# Side-chain replacements in a minibinder against a bacterial choloylglycine hydrolase/NAAA domain protein

The target is a bacterial choloylglycine hydrolase/NAAA C-terminal domain-containing protein, possibly just one domain of it.

Target sequence: MISSFYNVATVDGMNDNGLIANVLYLVEADYGDLATSKKAKISIGAWAQYVLDNFSTVDEAVSGLQKEPFVIVAPTLPNGAKASGHLALSDVTGDSSVFEYLKGKLIIHHGAQYRVMTNSPSYDEQLAIENYWKDVGGLKFLPGRARSADRFARISWNLNAAPKEKDSRLATATTFSLIRAISVPLGITDPERPNIASTVWRTVSDSKEKLYYFESSYNPAIFFDQFS

Starting minibinder sequence: SPRRYALFIAFGNASALLRRRGNEYTARLARRGRPARELSFRLSSKRRFALVEIDEDGNPVLAIFDGDRVYVYVFKR

Here is the predicted structure of the unmutated complex.
């Protein structure tokens, strides 16, 4: 599973069943009106922790989260904007899902095909933009800019084109090469999108080895953790 | 239910890692240019759990929930 790499706020984790959770920034996220809800309120970080603490598979998590047992509260950043996000899950069976709150409503994409998540726009819009690029560019043209939708299209195509590696070291190396191909160099801004942040890299290795890798643009070193 | 997990949060130049193994937790709090801090603790009560976050000022935070109360430990510069 490859997730988005913008560094506004990120949450990433894995449990001892190999369920992986990522929360990445999505400015469009809208968790609804807190004043009218009697449900327990949780933070963005707690959203991912709840999943890792309670579920073993994506399918279990989808079943549990679609009941909406809580309301999510996004923290306020120093500039007054909310650090809102969307959630991607993956597991050892190859299942995946993306959870977004849009206009106060939960939208779920569940299936093995939903392997990529970046930032804006909403996931349905990114899928539509990806299909446009498949139609227009065919096998020859991909969008080359640093926008979230451009990176989504590039990594989706590269992921389908990449060799399937049985060796876990080669699979990890392939995953890192795919992520690096779509990274935004540290400090780059787009004049049309002056709030584009530098990429924070993330990679997911083979879940059955229970290995967890993280690479940050601010500290270009690979961190890993192994459950034992 | 899973008994072990790790959760990593990053924002700007700060990060927090929480590991759970049964009732035992470790938290690793880090900021750029400073040594990381690591804490270990146990939460054996049914109503207790721990979270890590980065607050709006960029400080790593450990929050411990105990029924109706929350105890917040802020690791300032």
């Amino acid at each position: 599973m490859i997730s988005s790499f913008y560094n506004v706020a990120t949450v990433d984790g894995m449990n001892d069943n190999g369920l992986i959770a990522n929360v990445l920034y999505l400015v469009e996220a809208d968790y609804g009106d807190l004043a009218t809800s009697k449900k327990a309120k949780i933070s963005i970080g707690a959203w991912a922790q709840y999943v890792l603490d309670n579920f073993s598979t994506v399918d279990e998590a989808v079943s549990g989260l679609q009941k909406e047992p809580f309301v999510i509260v996004a923290p306020t950043l120093p500039n007054g904007a909310k650090a809102s996000g969307h959630l991607a899950l993956s597991d050892v069976t190859g299942d995946s899902s993306v959870f977004e709150y849009l206009k106060g409503k939960l939208i779920i994409h569940h299936g093995a095909q939903y392997r990529v998540m970046t930032n804006s726009p909403s996931y349905d819009e990114q899928l539509a933009i990806e299909n446009y690029w498949k139609d227009v560019g065919g096998l020859k043209f991909l969008p080359g800019r640093a926008r979230s939708a451009d990176r989504f299209a590039r990594i989706s195509w590269n992921l389908n084109a990449a060799p399937k590696e049985k060796d876990s070291r080669l699979a990890t190396a392939t995953t890192f090469s795919l992520i690096r191909a779509i990274s935004v160099p540290l400090g780059i801004t787009d004049p049309e999108r002056p709030n584009i942040a530098s990429t924070v890299w993330r990679t997911v290795s083979d879940s059955k080895e229970k290995l967890y890798y993280f690479e940050s643009s601010y500290n270009p070193a690979i961190f890993f953790d192994q459950f034992s | 239910s899973p008994r072990r997990y790790a959760l990593f949060i990053a924002f700007g130049n700060a990060s927090a890692l929480l590991r759970r193994r049964g009732n035992e937790y470790t938290a690793r709090l880090a900021r750029r240019g400073r040594p990381a801090r690591e804490l270990s603790f146990r939460l054996s009560s049914k109503r207790r759990f721990a979270l890590v976050e980065i607050d709006e000022d960029g400080n790593p935070v450990l929050a411990i929930f105990d029924g109706d109360r929350v105890y917040v430990y802020v690791f300032k510069r």

All structures here, and all verdicts on whether binding rises, falls or holds, are computed rather than measured.

## E56->N

Problem: What happens when E56, in a binder loop, becomes a shorter, neutral asparagine?

Solution: Predicted binding is essentially unchanged. E56 only grazes target T76 and P78, and N56 brushes target P75 through P78 just as lightly, so the charge probably contributes little. The starting design remains the best design so far.

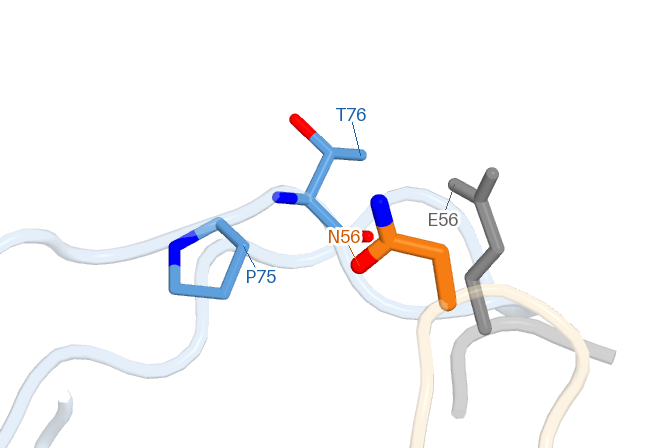
E56->N near target P75 and T76, with the old side chain gray, the new one orange and target residues blue. Throughout, dashed lines are the polar contacts of just the one model drawn; a bond that most other predictions lack is treated as absent in the text.

## R3->Y + L7->A

Problem: How does the binder fare with tyrosine at loop position 3 and alanine at position 7 of its first strand?

Solution: This candidate is expected to be a far weaker binder and is dropped. It cannot be placed reliably on the target. R3 hardly reaches target D16, whereas L7 nestles against target V11, A48, Q49 and L52. Removing that largely hydrophobic packing is the likelier cause, though neither replacement is tested alone.

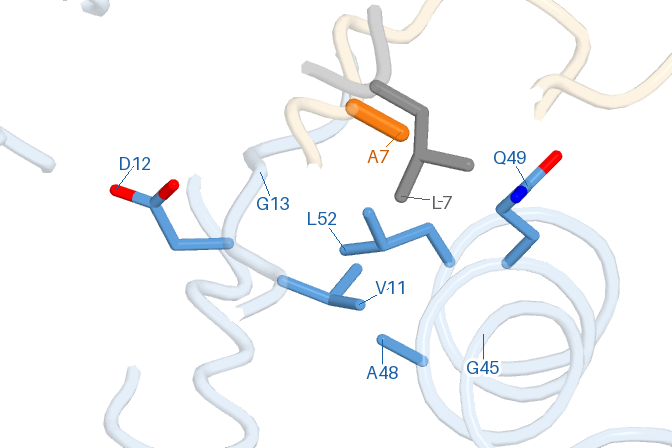
L7->A among target residues including V11, A48, Q49 and L52.

## L18->K

Problem: What does a lysine in place of L18 do to the binder's second strand?

Solution: The modelled interaction gets much weaker, and L18 stays. No dependable bound arrangement emerges. L18 only skims target Q49, so its target contacts do not explain the loss. Perhaps the leucine supports the binder's own fold in a way that a charged residue cannot.

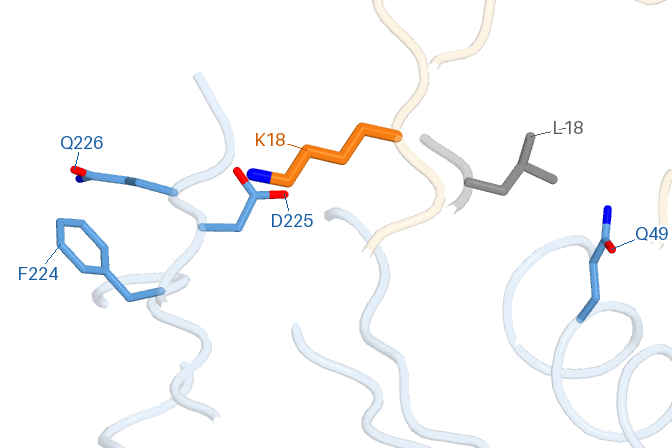
L18->K, laid onto the earlier design's pose, with target Q49, F224, D225 and Q226.

## F11->S + E53->L

Problem: Suppose the binder takes serine at position 11 of its first strand and leucine at position 53 of its fifth. What follows?

Solution: The pair is predicted to weaken binding and is set aside, its placement on the target uncertain. Serine lacks the ring that F11 rests against target A9 and L77, and leucine cannot make the hydrogen bond from E53 to target S43. Either loss could matter.

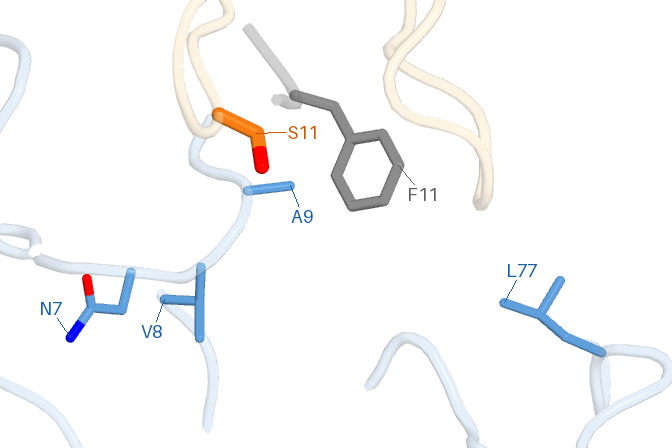
F11->S beside target N7, V8, A9 and L77.

## A6->V + F8->H

Problem: Binder positions 6 and 8 share a face of the first strand. What if they become valine and histidine?

Solution: The modelled interaction gets stronger, and both replacements enter the best design so far. Their backbone hydrogen bonds, to target M14 and D12 respectively, persist. The larger V6 keeps target F227 and also reaches Y212, while H8 keeps target F214 and trades Y212 for W201. Elsewhere, binder R32 gains contact with target Y218. The pair may fit this aromatic surface better, but the credit cannot be divided.

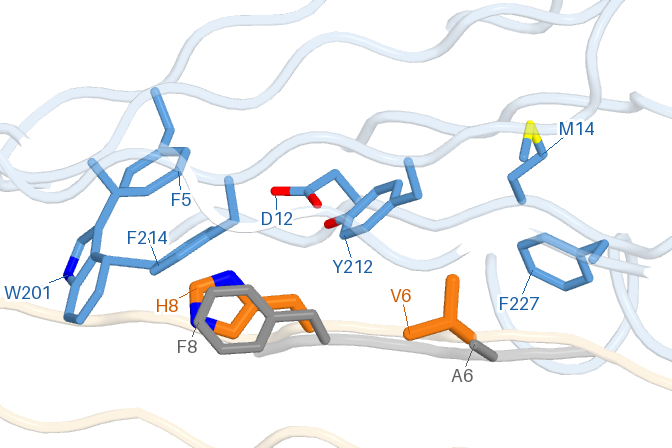
A6->V + F8->H with target D12, M14, W201, Y212, F214 and F227.

## H8->W

Problem: What comes of enlarging the binder's new H8 to tryptophan?

Solution: The modelled interaction holds about level, so H8 is kept. W8 preserves the backbone bond to target D12 and the packing against W201 and F214, and it also leans on D12. There seems to be room for the larger ring, with no clear reward.

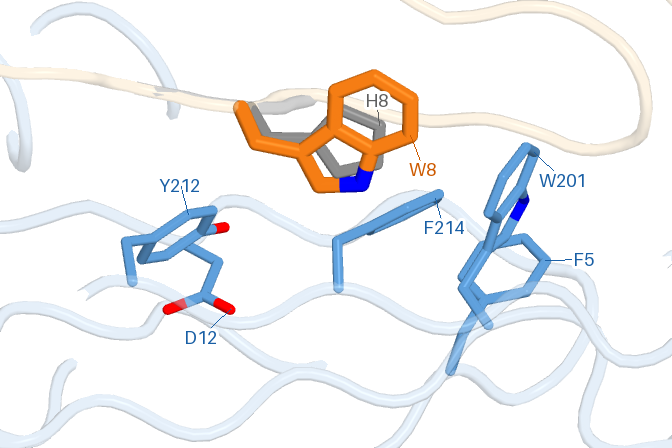
H8->W near target D12, W201, Y212 and F214.

## E53->F

Problem: How does phenylalanine compare with glutamate at position 53, in the binder's fifth strand?

Solution: It is predicted to weaken binding, and E53 stays. The glutamate hydrogen-bonds to target S43, while the ring finds no lasting partner. This suggests that the polar contact is useful, which also fits the earlier candidate containing E53->L.

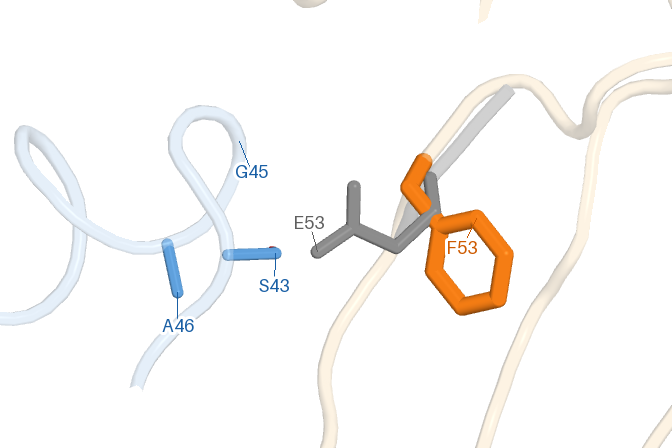
E53->F beside target S43, G45 and A46.

## A10->L

Problem: What if A10, in the binder's first strand, grows into a leucine?

Solution: The candidate is expected to bind about as well, and A10 is retained. Both residues bond to the backbone of target T10 and touch W201. Leucine also reaches target F214, and binder H8 gains a hydrogen bond to target Y212. Added contacts need not mean stronger predicted binding.

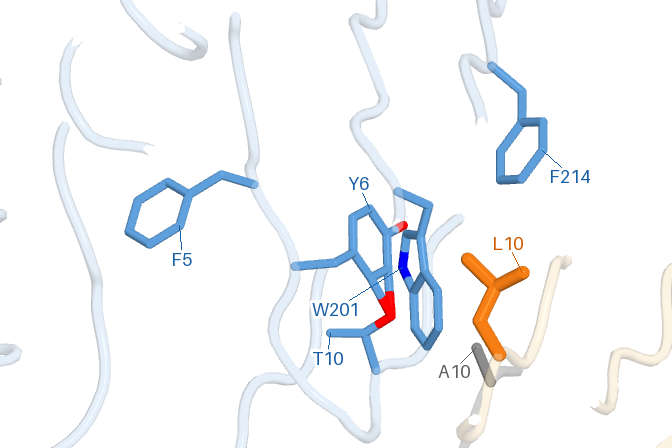
A10->L with target T10, W201 and F214.

## Y5->D + L18->A

Problem: What is the effect of aspartate at position 5 of the binder's first strand, together with alanine at position 18 of its second?

Solution: A much weaker binder is expected, and the pair is discarded. The complex has no trustworthy arrangement. Y5 lies against target N15, Q49, L52 and D53 and hydrogen-bonds to Q49. Aspartate would give up the ring and bring negative charge near target D53. That is a plausible cause, but binder L18 has already proved sensitive and may share the blame.

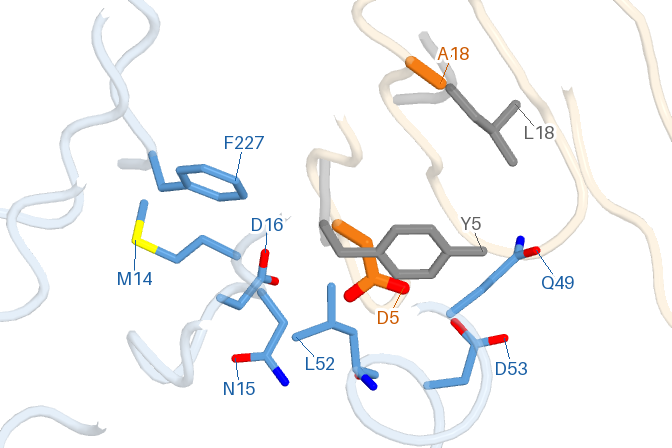
Y5->D + L18->A with target residues including N15, Q49, L52 and D53.

## R4->E

Problem: What does reversing the charge at position 4, in the binder's first strand, do?

Solution: The reversal is predicted to strengthen binding, and E4 joins the best design so far. It keeps the arginine's contacts with target D16, F227 and the backbone of S228, and adds another hydrogen bond to S228. Binder R21 also gains a salt bridge to target D225. These polar links may explain the gain, despite the nearby acidic target D16.

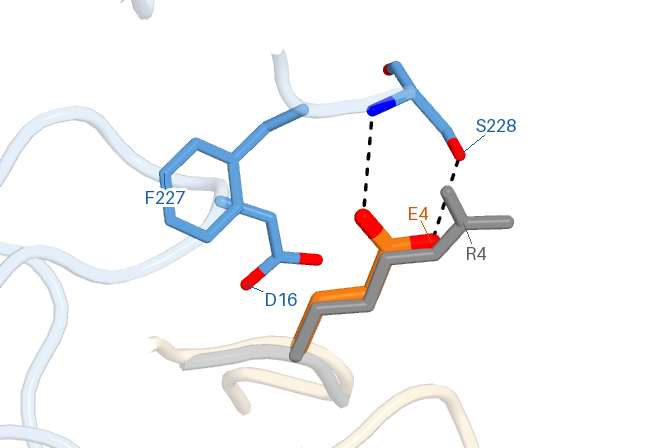
R4->E beside target D16, F227 and S228.

## I9->V + R20->Q

Problem: The binder's first strand loses a methyl group at position 9, and its second loses a charge at position 20. How does binding respond?

Solution: The modelled interaction gets weaker, so neither replacement is kept. V9 still touches target V11, but Q20 scarcely meets target D53, with which R20 forms a salt bridge. Binder E4 loses its bond to the backbone of target S228, although binder V6 gains target M14. The missing salt bridge is the leading suspect, but it is not isolated here.

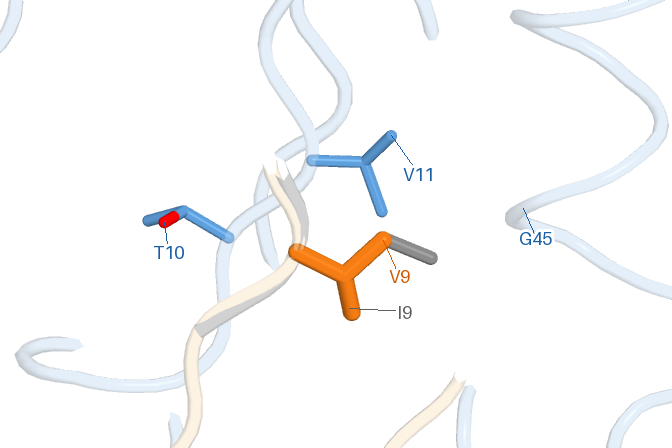
I9->V near target T10, V11 and G45.

## G12->N + R21->E

Problem: What happens when binder loop residue G12 becomes asparagine and second-strand R21 becomes glutamate?

Solution: This candidate is expected to be a weaker binder and is left behind. N12, like glycine, only brushes target V200 and W201, adding a faint touch on V8. E21 forfeits the salt bridge to target D225, and binder E4 loses its hydrogen bonds to target S228. Repulsion between the acids may contribute, as may the loss of glycine's flexibility.

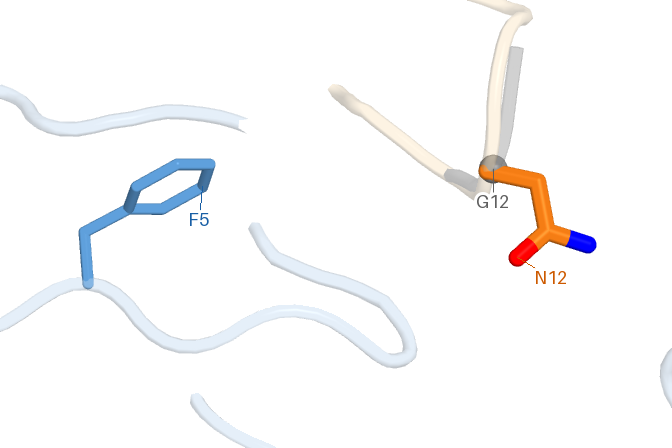
G12->N shown with target F5.

## A50->P

Problem: How does a proline at binder loop position 50 affect the complex?

Solution: A stronger binder is expected, and P50 is carried forward. The backbone hydrogen bond to target Q49 persists, and the differences appear elsewhere. Binder Y5 gains a hydrogen bond to target D53, and binder F11 and N13 reach target N79 and Y218 respectively, while binder L7 leaves target A48. Proline restricts the backbone, so it may steady the loop and adjust how the binder sits.

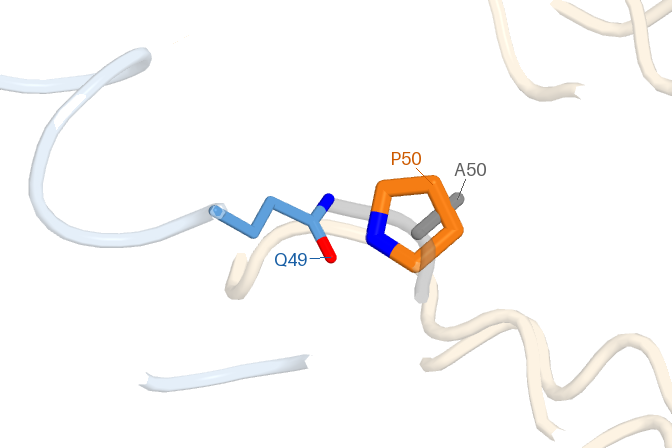
A50->P beside target Q49.

## N13->I

Problem: What if the polar N13, in a binder loop, becomes a hydrophobic isoleucine?

Solution: The replacement is predicted to weaken binding, and N13 stays. Isoleucine settles against target F5 instead of Y218. Binder L7 regains target A48, but binder Y5 loses its hydrogen bond to target D53, and binder F11 and F49 part from target N79 and Q49 respectively. The new contact may pull the binder into a poorer fit.

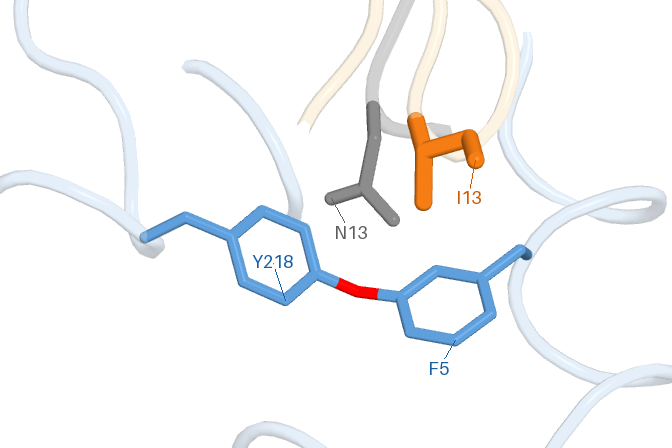
N13->I with target F5 and Y218.

## Y5->R

Problem: How does arginine compare with tyrosine at position 5 of the binder's first strand?

Solution: The modelled interaction gets far weaker, so Y5 is kept. R5 forms a salt bridge with target D53 and still touches N15 and L52, but loses both packing and hydrogen bonding with Q49. Binder F49 also leaves target Y50 and D53, while binder H8 gains a hydrogen bond to target D12. Complementary charge apparently cannot substitute for the tyrosine's fit.

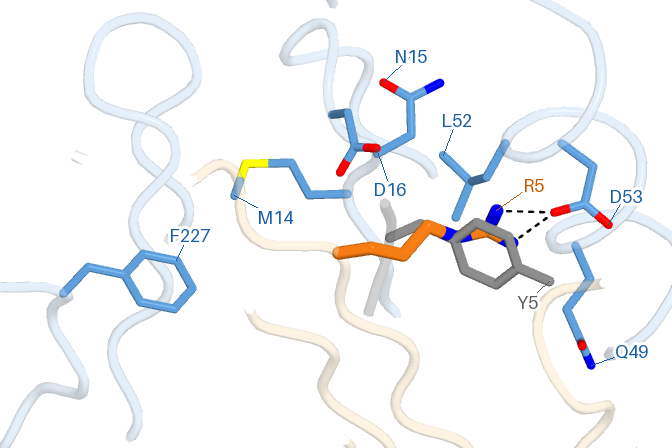
Y5->R among target N15, Q49, L52 and D53.

## A6->V + F8->H + R4->E + A50->P

The best design overall carries these four replacements. It is expected to be a far stronger binder than the starting design, and its interface is predicted with confidence.

Final sequence: SPREYVLHIAFGNASALLRRRGNEYTARLARRGRPARELSFRLSSKRRFPLVEIDEDGNPVLAIFDGDRVYVYVFKR

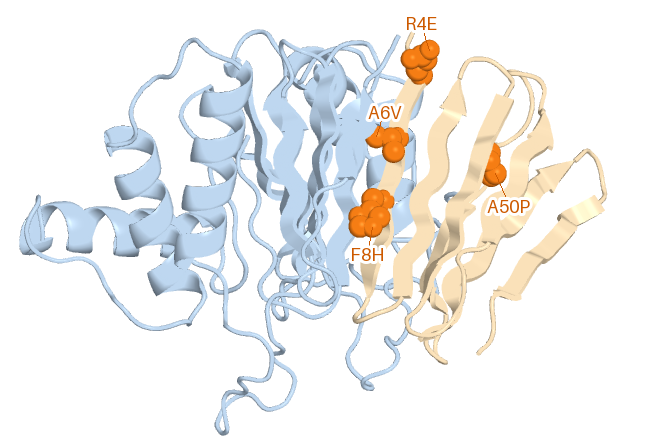
The whole final complex, with the target pale blue, the binder pale orange and the side chains that differ from the start as orange spheres.

What does this target want from a binder? The predictions favor a strand whose positions 4, 6, 8 and 10 pair with the backbone of target D16, M14, D12 and T10. Glutamate suits position 4, bonding to target S228. Valine at 6 with histidine at 8 suits the aromatic surface around target W201, Y212 and F227, and extra bulk at 8 or 10 brings no clear gain. On the strand's other face, the favored design has tyrosine at 5 against target Q49, L52 and D53, aliphatic residues at 7 and 9 against target V11, and phenylalanine at 11 against target L77.

Around that strand, the predictions favor proline at binder position 50, asparagine at 13 and glutamate at 53, the last bonding to target S43. They also lean toward keeping the second-strand arginines near target D53 and D225. They argue against a charged residue at binder position 5, lysine at 18, isoleucine at 13 and hydrophobic residues at 53. Shrinking binder L7 or F11 and removing the positive charge at 20 or 21 also look unfavorable, though that evidence comes only from paired replacements.